The target was a bacterial restriction endonuclease, a type of enzyme that cuts DNA. The site combined a helical surface, neighbouring strands and loops rich in aspartate.

Target sequence: MTEGAQFREALNRIVREEGFGQPLQAASLDGRLGAWTKALTAAVVESCESLGWRASAKDHRLELLPEPRSEYLGMDVVAFGGEGKRWRFPLAVMELENQARADRIGYSLWKVLCVRAALRAVFCYRKDAGEVSSLMNQLSRDVIASMGLTERADLAGETIVVVGSRGDADTFPYGFFHWWELNRSTGKFERI

Starting minibinder, 63 residues: NKEIEELKKELNAKQKLLRKYEEKLKNKGSLTPDEIDFYRIWIADLKKEIKELREEIRELARQ

The predicted pose of the binder on its target:
Amino acid sequence: MTEGAQFREALNRIVREEGFGQPLQAASLDGRLGAWTKALTAAVVESCESLGWRASAKDHRLELLPEPRSEYLGMDVVAFGGEGKRWRFPLAVMELENQARADRIGYSLWKVLCVRAALRAVFCYRKDAGEVSSLMNQLSRDVIASMGLTERADLAGETIVVVGSRGDADTFPYGFFHWWELNRSTGKFERI
Amino acid sequence: NKEIEELKKELNAKQKLLRKYEEKLKNKGSLTPDEIDFYRIWIADLKKEIKELREEIRELARQ
Repeated sequence: MTEGAQFREALNRIVREEGFGQPLQAASLDGRLGAWTKALTAAVVESCESLGWRASAKDHRLELLPEPRSEYLGMDVVAFGGEGKRWRFPLAVMELENQARADRIGYSLWKVLCVRAALRAVFCYRKDAGEVSSLMNQLSRDVIASMGLTERADLAGETIVVVGSRGDADTFPYGFFHWWELNRSTGKFERI
Repeated sequence: NKEIEELKKELNAKQKLLRKYEEKLKNKGSLTPDEIDFYRIWIADLKKEIKELREEIRELARQ
């Protein structure tokens, strides 16, 4: 099972737990983006830790590297594997993007694509689930197509985009997160 | 039983989501082709999942 599949299964399990799911649902229904980001960060970190990874994020400081930090590389979440060299390299890098503007989401995607990792993930949002496909087409056209053929062919690891549909918070977690994976061969995102 | 209660909670949520998506398709004139395709795919998936949940709940209730 790939790192992306492991993370997806872990997050899906974690957000169904009341301690993680209830704060997420409440924050989304109330339109409280700060509370949402805090709750999502906690759920993502717990998902990573449940896989045996070590994850840094705001309010989740790691003492793992010789330079302890909460936000390595300016990323919202960085996860590391279990094997302990002094300067471990990231296993996963993730951006949690609340802004709906396509260029802000594109920047977050571009940013994780600049990093060598087994898993790159971007969490982003649309009001309605029906709008997800058009966003994914735009990200492929604007960001992935800007990569040279050699850059894309040499891109190791998985790149996923997780789109939350804000309009489906009443049934959270069911129907809320829509998972898409980059197909490096086509340059398109495919639904998971 | 806690397991049955959790499955019923999931079933209720997915039934609500199915009704929402079916209502979206009734207004096709306001939807793009991509949106129509999205709702059709997810409606089919939801119907399958709901059927499986009902069967699972019935099987557990016999025990």

All structures and binding outcomes described here were computed, and none came from an assay.

At the start, the binder's first helix ran along the target loop from G167 to Y174, presenting lysines to its acidic side chains. The second helix lay against target A129 and G130 and reached the strand residues H178 and R191. Each round made one mutation in the current lead, the best design up to that point.

## Round 1: K24R

K24R, in the first helix, scored below the starting design and was dropped. The lysine had formed a salt bridge with target D128, and arginine kept it while adding another to D168. Binder K20 and Y21 already engaged D168, so arginine may have competed with them, though the contacts alone did not explain the decline.

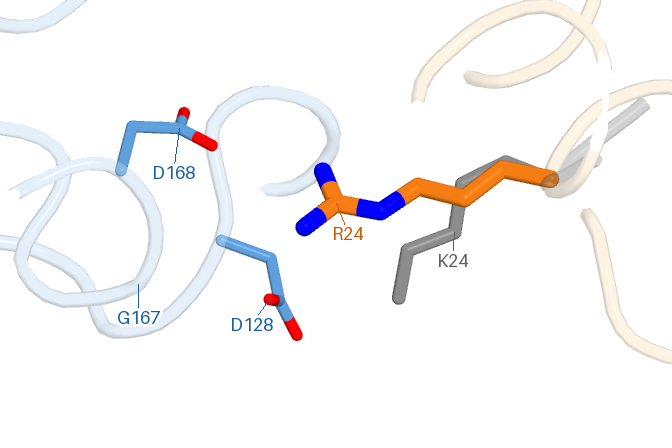
K24R beside target D128, G167 and D168, with the old side chain in gray, the new one in orange and target residues in blue. Here and below, any dashes link polar atoms that lie close in one sampled model; the description keeps to bonds found in a majority of the models.

## Round 2: K20Q

K20Q was expected to reduce affinity sharply. In the first helix, K20 had bridged target D168 and D170 and donated a hydrogen bond to the backbone of G167. With neutral glutamine, the binder could not be placed reliably on the target. Lost charge may have contributed in this design, without necessarily being the whole cause. Lysine stayed.

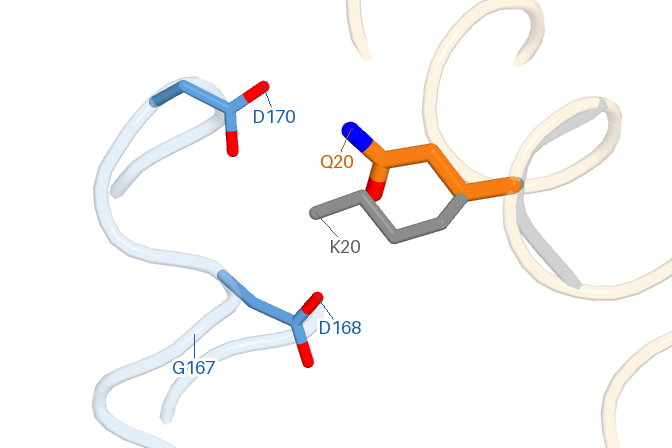
K20Q laid onto the earlier design's pose, near target G167, D168 and D170.

## Round 3: F38Y

With F38Y, in the second helix, the modelled interface improved, and the variant became the current lead. Phenylalanine had rested against target A129 and G130. Tyrosine kept A129, reached V132, S133, H178, W180 and R191, and hydrogen-bonded to H178. The gain plausibly came from seating the ring between the target's helix and strands, which the hydroxyl may have encouraged.

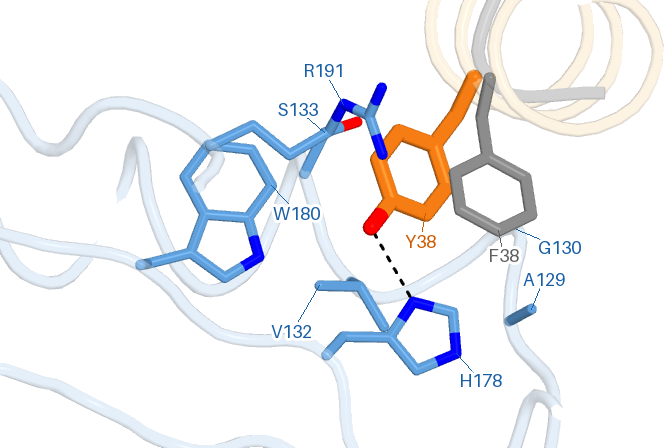
F38Y among target A129, G130, V132, S133, H178, W180 and R191.

## Round 4: Y21N

Y21N scored about level with the current lead and was not adopted. This first-helix tyrosine had lain against target A129 and D168, hydrogen-bonding to the latter, whereas asparagine made no lasting contact. Binder W42 gained contacts with target A129 and G175, perhaps compensating, although binder K14 and Y38 lost touch with target Y174 and V132, respectively.

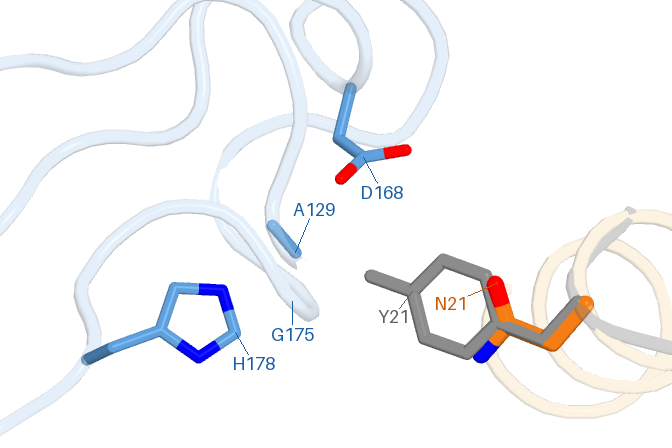
Y21N with target A129, D168, G175 and H178.

## Round 5: Y21S

Y21S was far inferior by the score, so tyrosine remained. No dependable bound arrangement emerged for the variant. Serine was probably too short to replace the ring's contacts with target A129 and D168, but asparagine had given those up at no evident cost, so their loss could not fully explain the result.

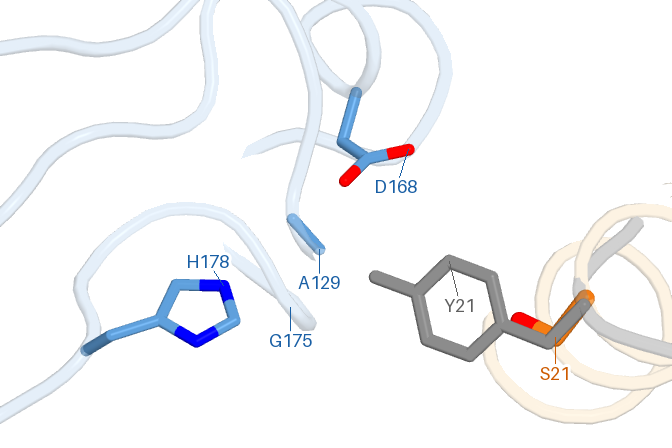
Y21S superimposed on the earlier design's pose, with target A129, D168, G175 and H178.

## Round 6: E35A

E35A was expected to enhance affinity and joined Y38 in the current lead. Both side chains sat against target G130 from the second helix. With alanine, binder D34 gained a backbone hydrogen bond to target S133 and a hydrogen bond to N137, while binder Y39 met target A129. A small, uncharged residue opposite the glycine probably let the helices settle together more closely.

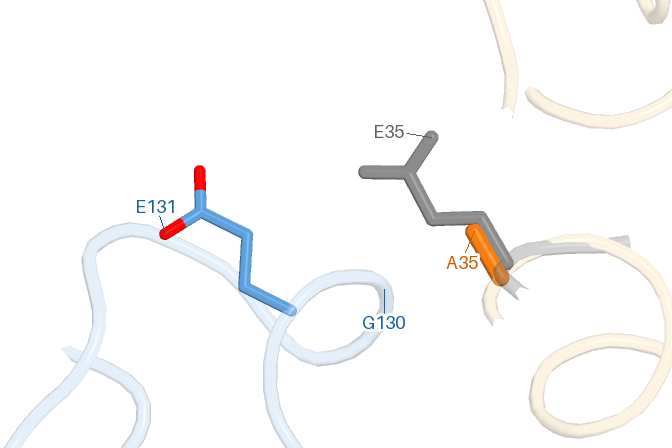
E35A opposite target G130 and E131.

## Round 7: W42L

W42L, also in the second helix, scored above the current lead and was carried forward. Tryptophan had both leaned on and hydrogen-bonded to target H178. Leucine kept only the packing, and the bond from binder D34 to target N137 disappeared too. No new contact accounted for the gain, though a more compact hydrophobic side chain may have fitted better beside binder Y38.

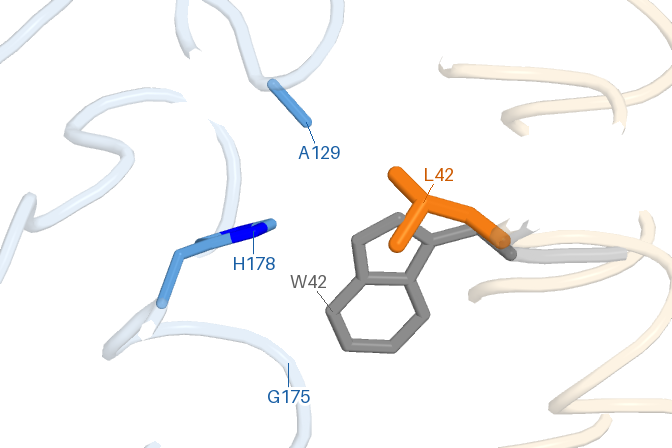
W42L near target A129, G175 and H178.

## Round 8: A35G

A35G left predicted affinity essentially unchanged, and alanine was retained. Where the methyl group had rested on target G130, glycine only grazed G130 and S133, while binder D34 regained its hydrogen bond to target N137. This suggested that the earlier benefit at position 35 came more from removing glutamate than from alanine's own contact.

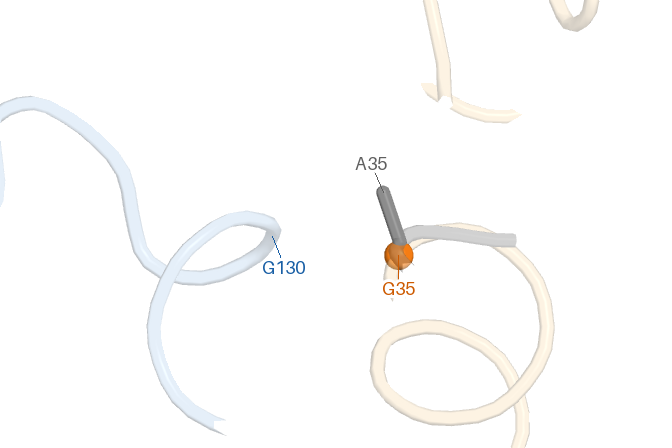
A35G facing target G130.

## Round 9: A13L

A13L, in the first helix, was neither superior nor inferior by the score and was set aside. Alanine had touched target T171 and Y174, but leucine touched only Y174. Binder L17 lost target D168 and Y174, and binder Y21 lost target A129. New contacts from binder K14 to target Y174 and binder D34 to target N137 may have offset these losses.

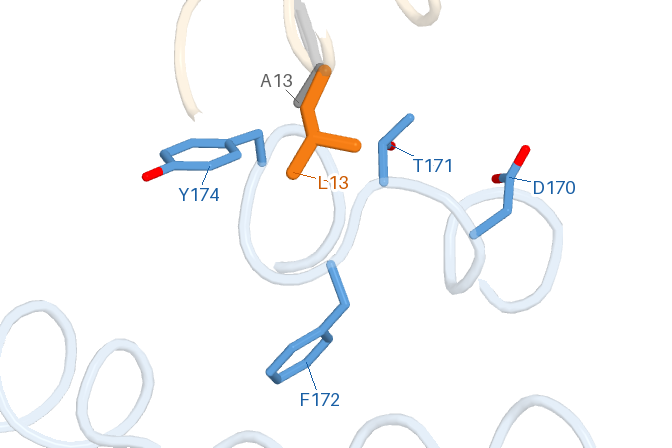
A13L alongside target D170, T171, F172 and Y174.

## Round 10: K16I

K16I was expected neither to help nor to hurt, and the current lead stood. Isoleucine preserved this first-helix position's packing against target T171 but gave up the salt bridge to D170. That bridge appeared dispensable, perhaps because binder K20 also paired with D170.

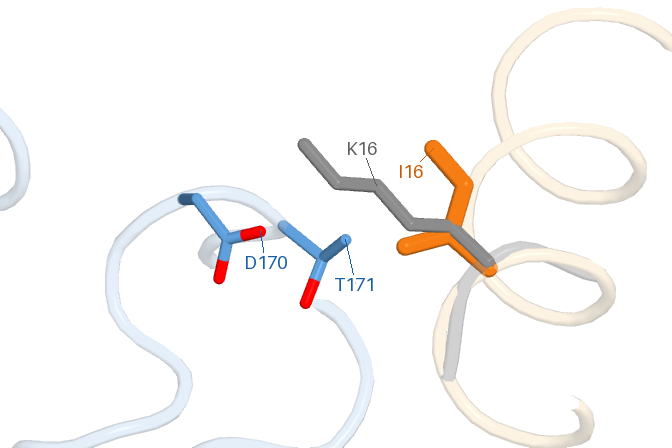
K16I next to target D170 and T171.

## Round 11: K20M

K20M scored on a par with the current lead and was not taken up. Methionine only brushed target G167 and D168, losing lysine's hydrogen bond and salt bridges, and binder L17 and Y21 also lost some packing on that loop. The contacts did not explain the contrast with K20Q. Either methionine suited the position better than glutamine, or the changes since made in the second helix had lessened reliance on K20.

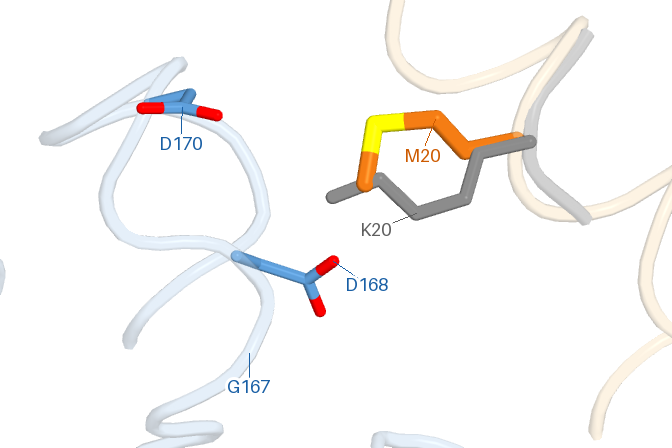
K20M with target G167, D168 and D170.

## Round 12: E10M

E10M made no appreciable difference to the score, so glutamate stayed. Both residues lay against target Y174 from the first helix. The starting design's salt bridge from E10 to target R16 was already absent in the current lead, so removing the charge probably sacrificed little.

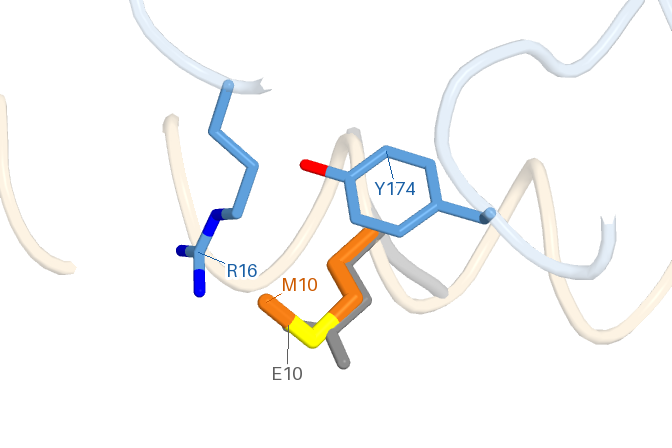
E10M near target R16 and Y174.

## Round 13: K16R

With K16R, expected affinity held steady, and the mutation was not kept. The binder's new arginine contacted target T171 but, despite its positive charge, did not reproduce lysine's salt bridge to D170. As with isoleucine, packing against the threonine seemed sufficient.

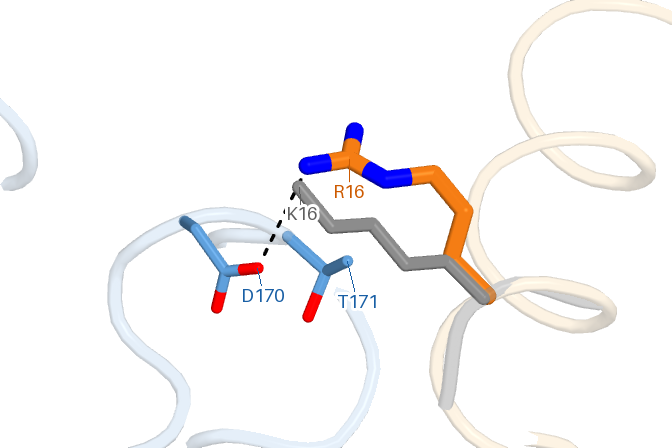
K16R beside target D170 and T171.

## Round 14: Y21K

Y21K caused the modelled interface to deteriorate markedly and was discarded. Lysine replaced tyrosine's packing and hydrogen bond with a salt bridge to target D168. Binder Y38 lost its packing on target H178, and binder Y39 traded contact with target A129 for a hydrogen bond to D128. A charge here may have unsettled the second helix's fit by more than the ion pair could repay.

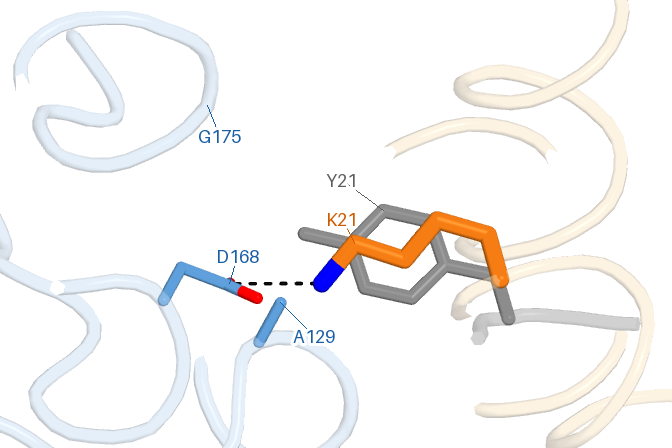
Y21K among target A129, D168 and G175.

## Round 15: L42S

L42S was expected to hurt binding, and leucine remained. Serine hydrogen-bonded to target R191 but no longer covered H178. Binder Y21 also lost its packing and hydrogen bond with target D168, although binder D34 regained target N137. Taken with the tryptophan result, this pointed to a preference for a medium-sized hydrophobic residue at position 42.

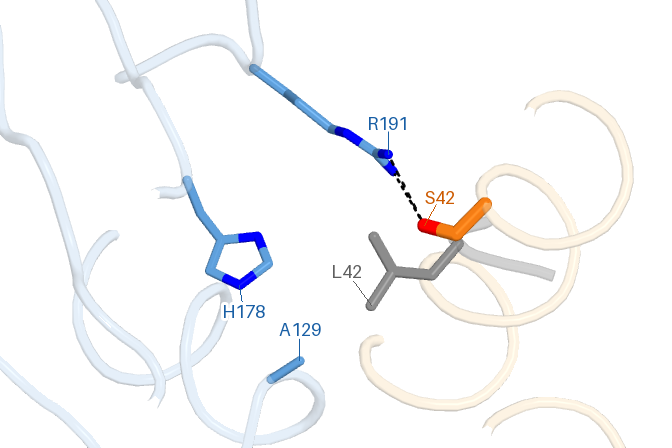
L42S with target A129, H178 and R191.

## Round 16: Y38F

The reversion Y38F scored about the same as the current lead, which kept tyrosine. Phenylalanine lost both the packing and the hydrogen bond with target H178, yet still contacted A129, V132, S133, W180 and R191, a much broader reach than it had at the start. With binder A35 and L42 present, the ring apparently no longer needed the hydroxyl to occupy that seat.

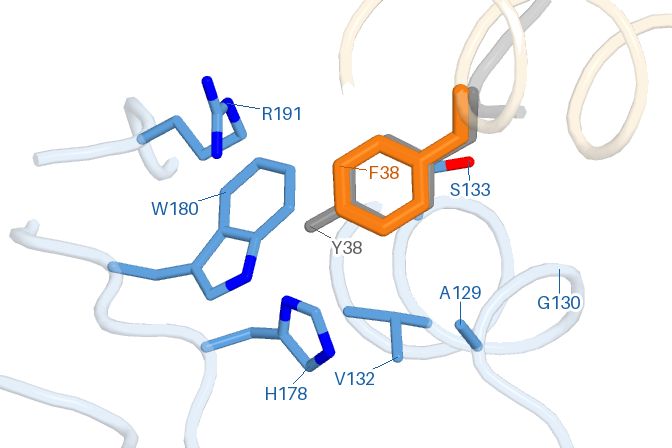
Y38F amid target A129, G130, V132, S133, H178, W180 and R191.

## Round 17: E10Q

E10Q was neutral by the score and was not carried forward. Glutamine lay against target Y174 just as glutamate had. Since acidic, amide and hydrophobic side chains all fared alike, the contact probably depended on the aliphatic portion they shared.

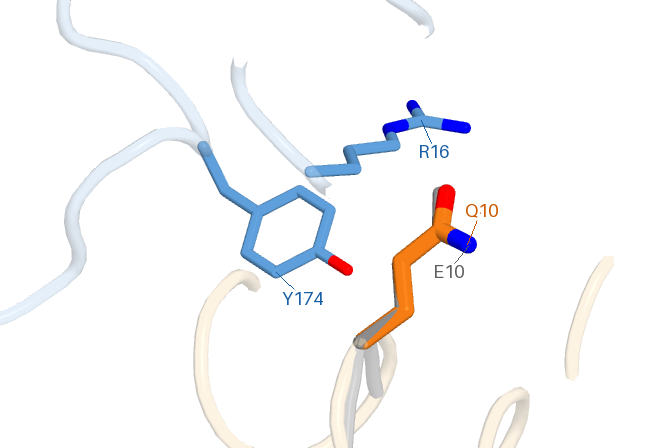
E10Q alongside target R16 and Y174.

## Round 18: I41A

I41A had little effect on predicted affinity, and isoleucine was kept. Both residues made only glancing contact with target R191 from the second helix. Binder L17 picked up target G175, and binder D34 again bonded to target N137, without evident benefit. Position 41 appeared peripheral to the interface.

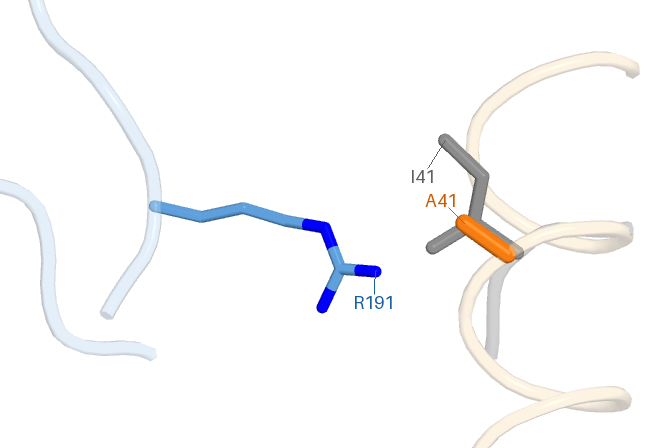
I41A near target R191.

## The resulting design and the target's preferences

The best design overall came from round 7 and carried F38Y, E35A and W42L. It scored far above the starting design, and its interface was predicted with confidence.

Final sequence: NKEIEELKKELNAKQKLLRKYEEKLKNKGSLTPDAIDYYRILIADLKKEIKELREEIRELARQ

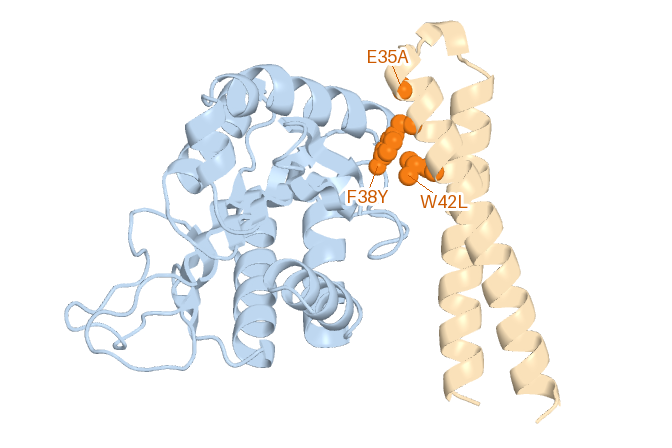
The whole final complex, with the target in pale blue, the binder in pale orange and side chains that differ from the start as orange spheres.

The predictions favored a second helix that fitted closely against the target's helix and strands. That meant an aromatic ring at binder position 38 reaching target V132, S133, W180 and R191, a small uncharged residue at 35 opposite target G130, and a medium-sized hydrophobic residue at 42 against target H178. Binder D34, Y39 and D45 added polar contacts with target S133, G130 and R191, respectively, but were never varied.

Along the first helix, the predictions favored keeping lysine at 24 for target D128, lysine at 20 for target G167, D168 and D170, and tyrosine at 21 against target A129 and D168, although methionine at 20 and asparagine at 21 were tolerated where tried. Binder positions 10, 13, 16 and 41 accepted the mutations tested without gain. The computed results argued against glutamine at 20, serine or lysine at 21, arginine at 24, glutamate at 35, and tryptophan or serine at 42. Both mutations that added a salt bridge to target D168 scored below the current lead, suggesting that this site, for all its aspartates, rewarded a closer fit more than extra ion pairs.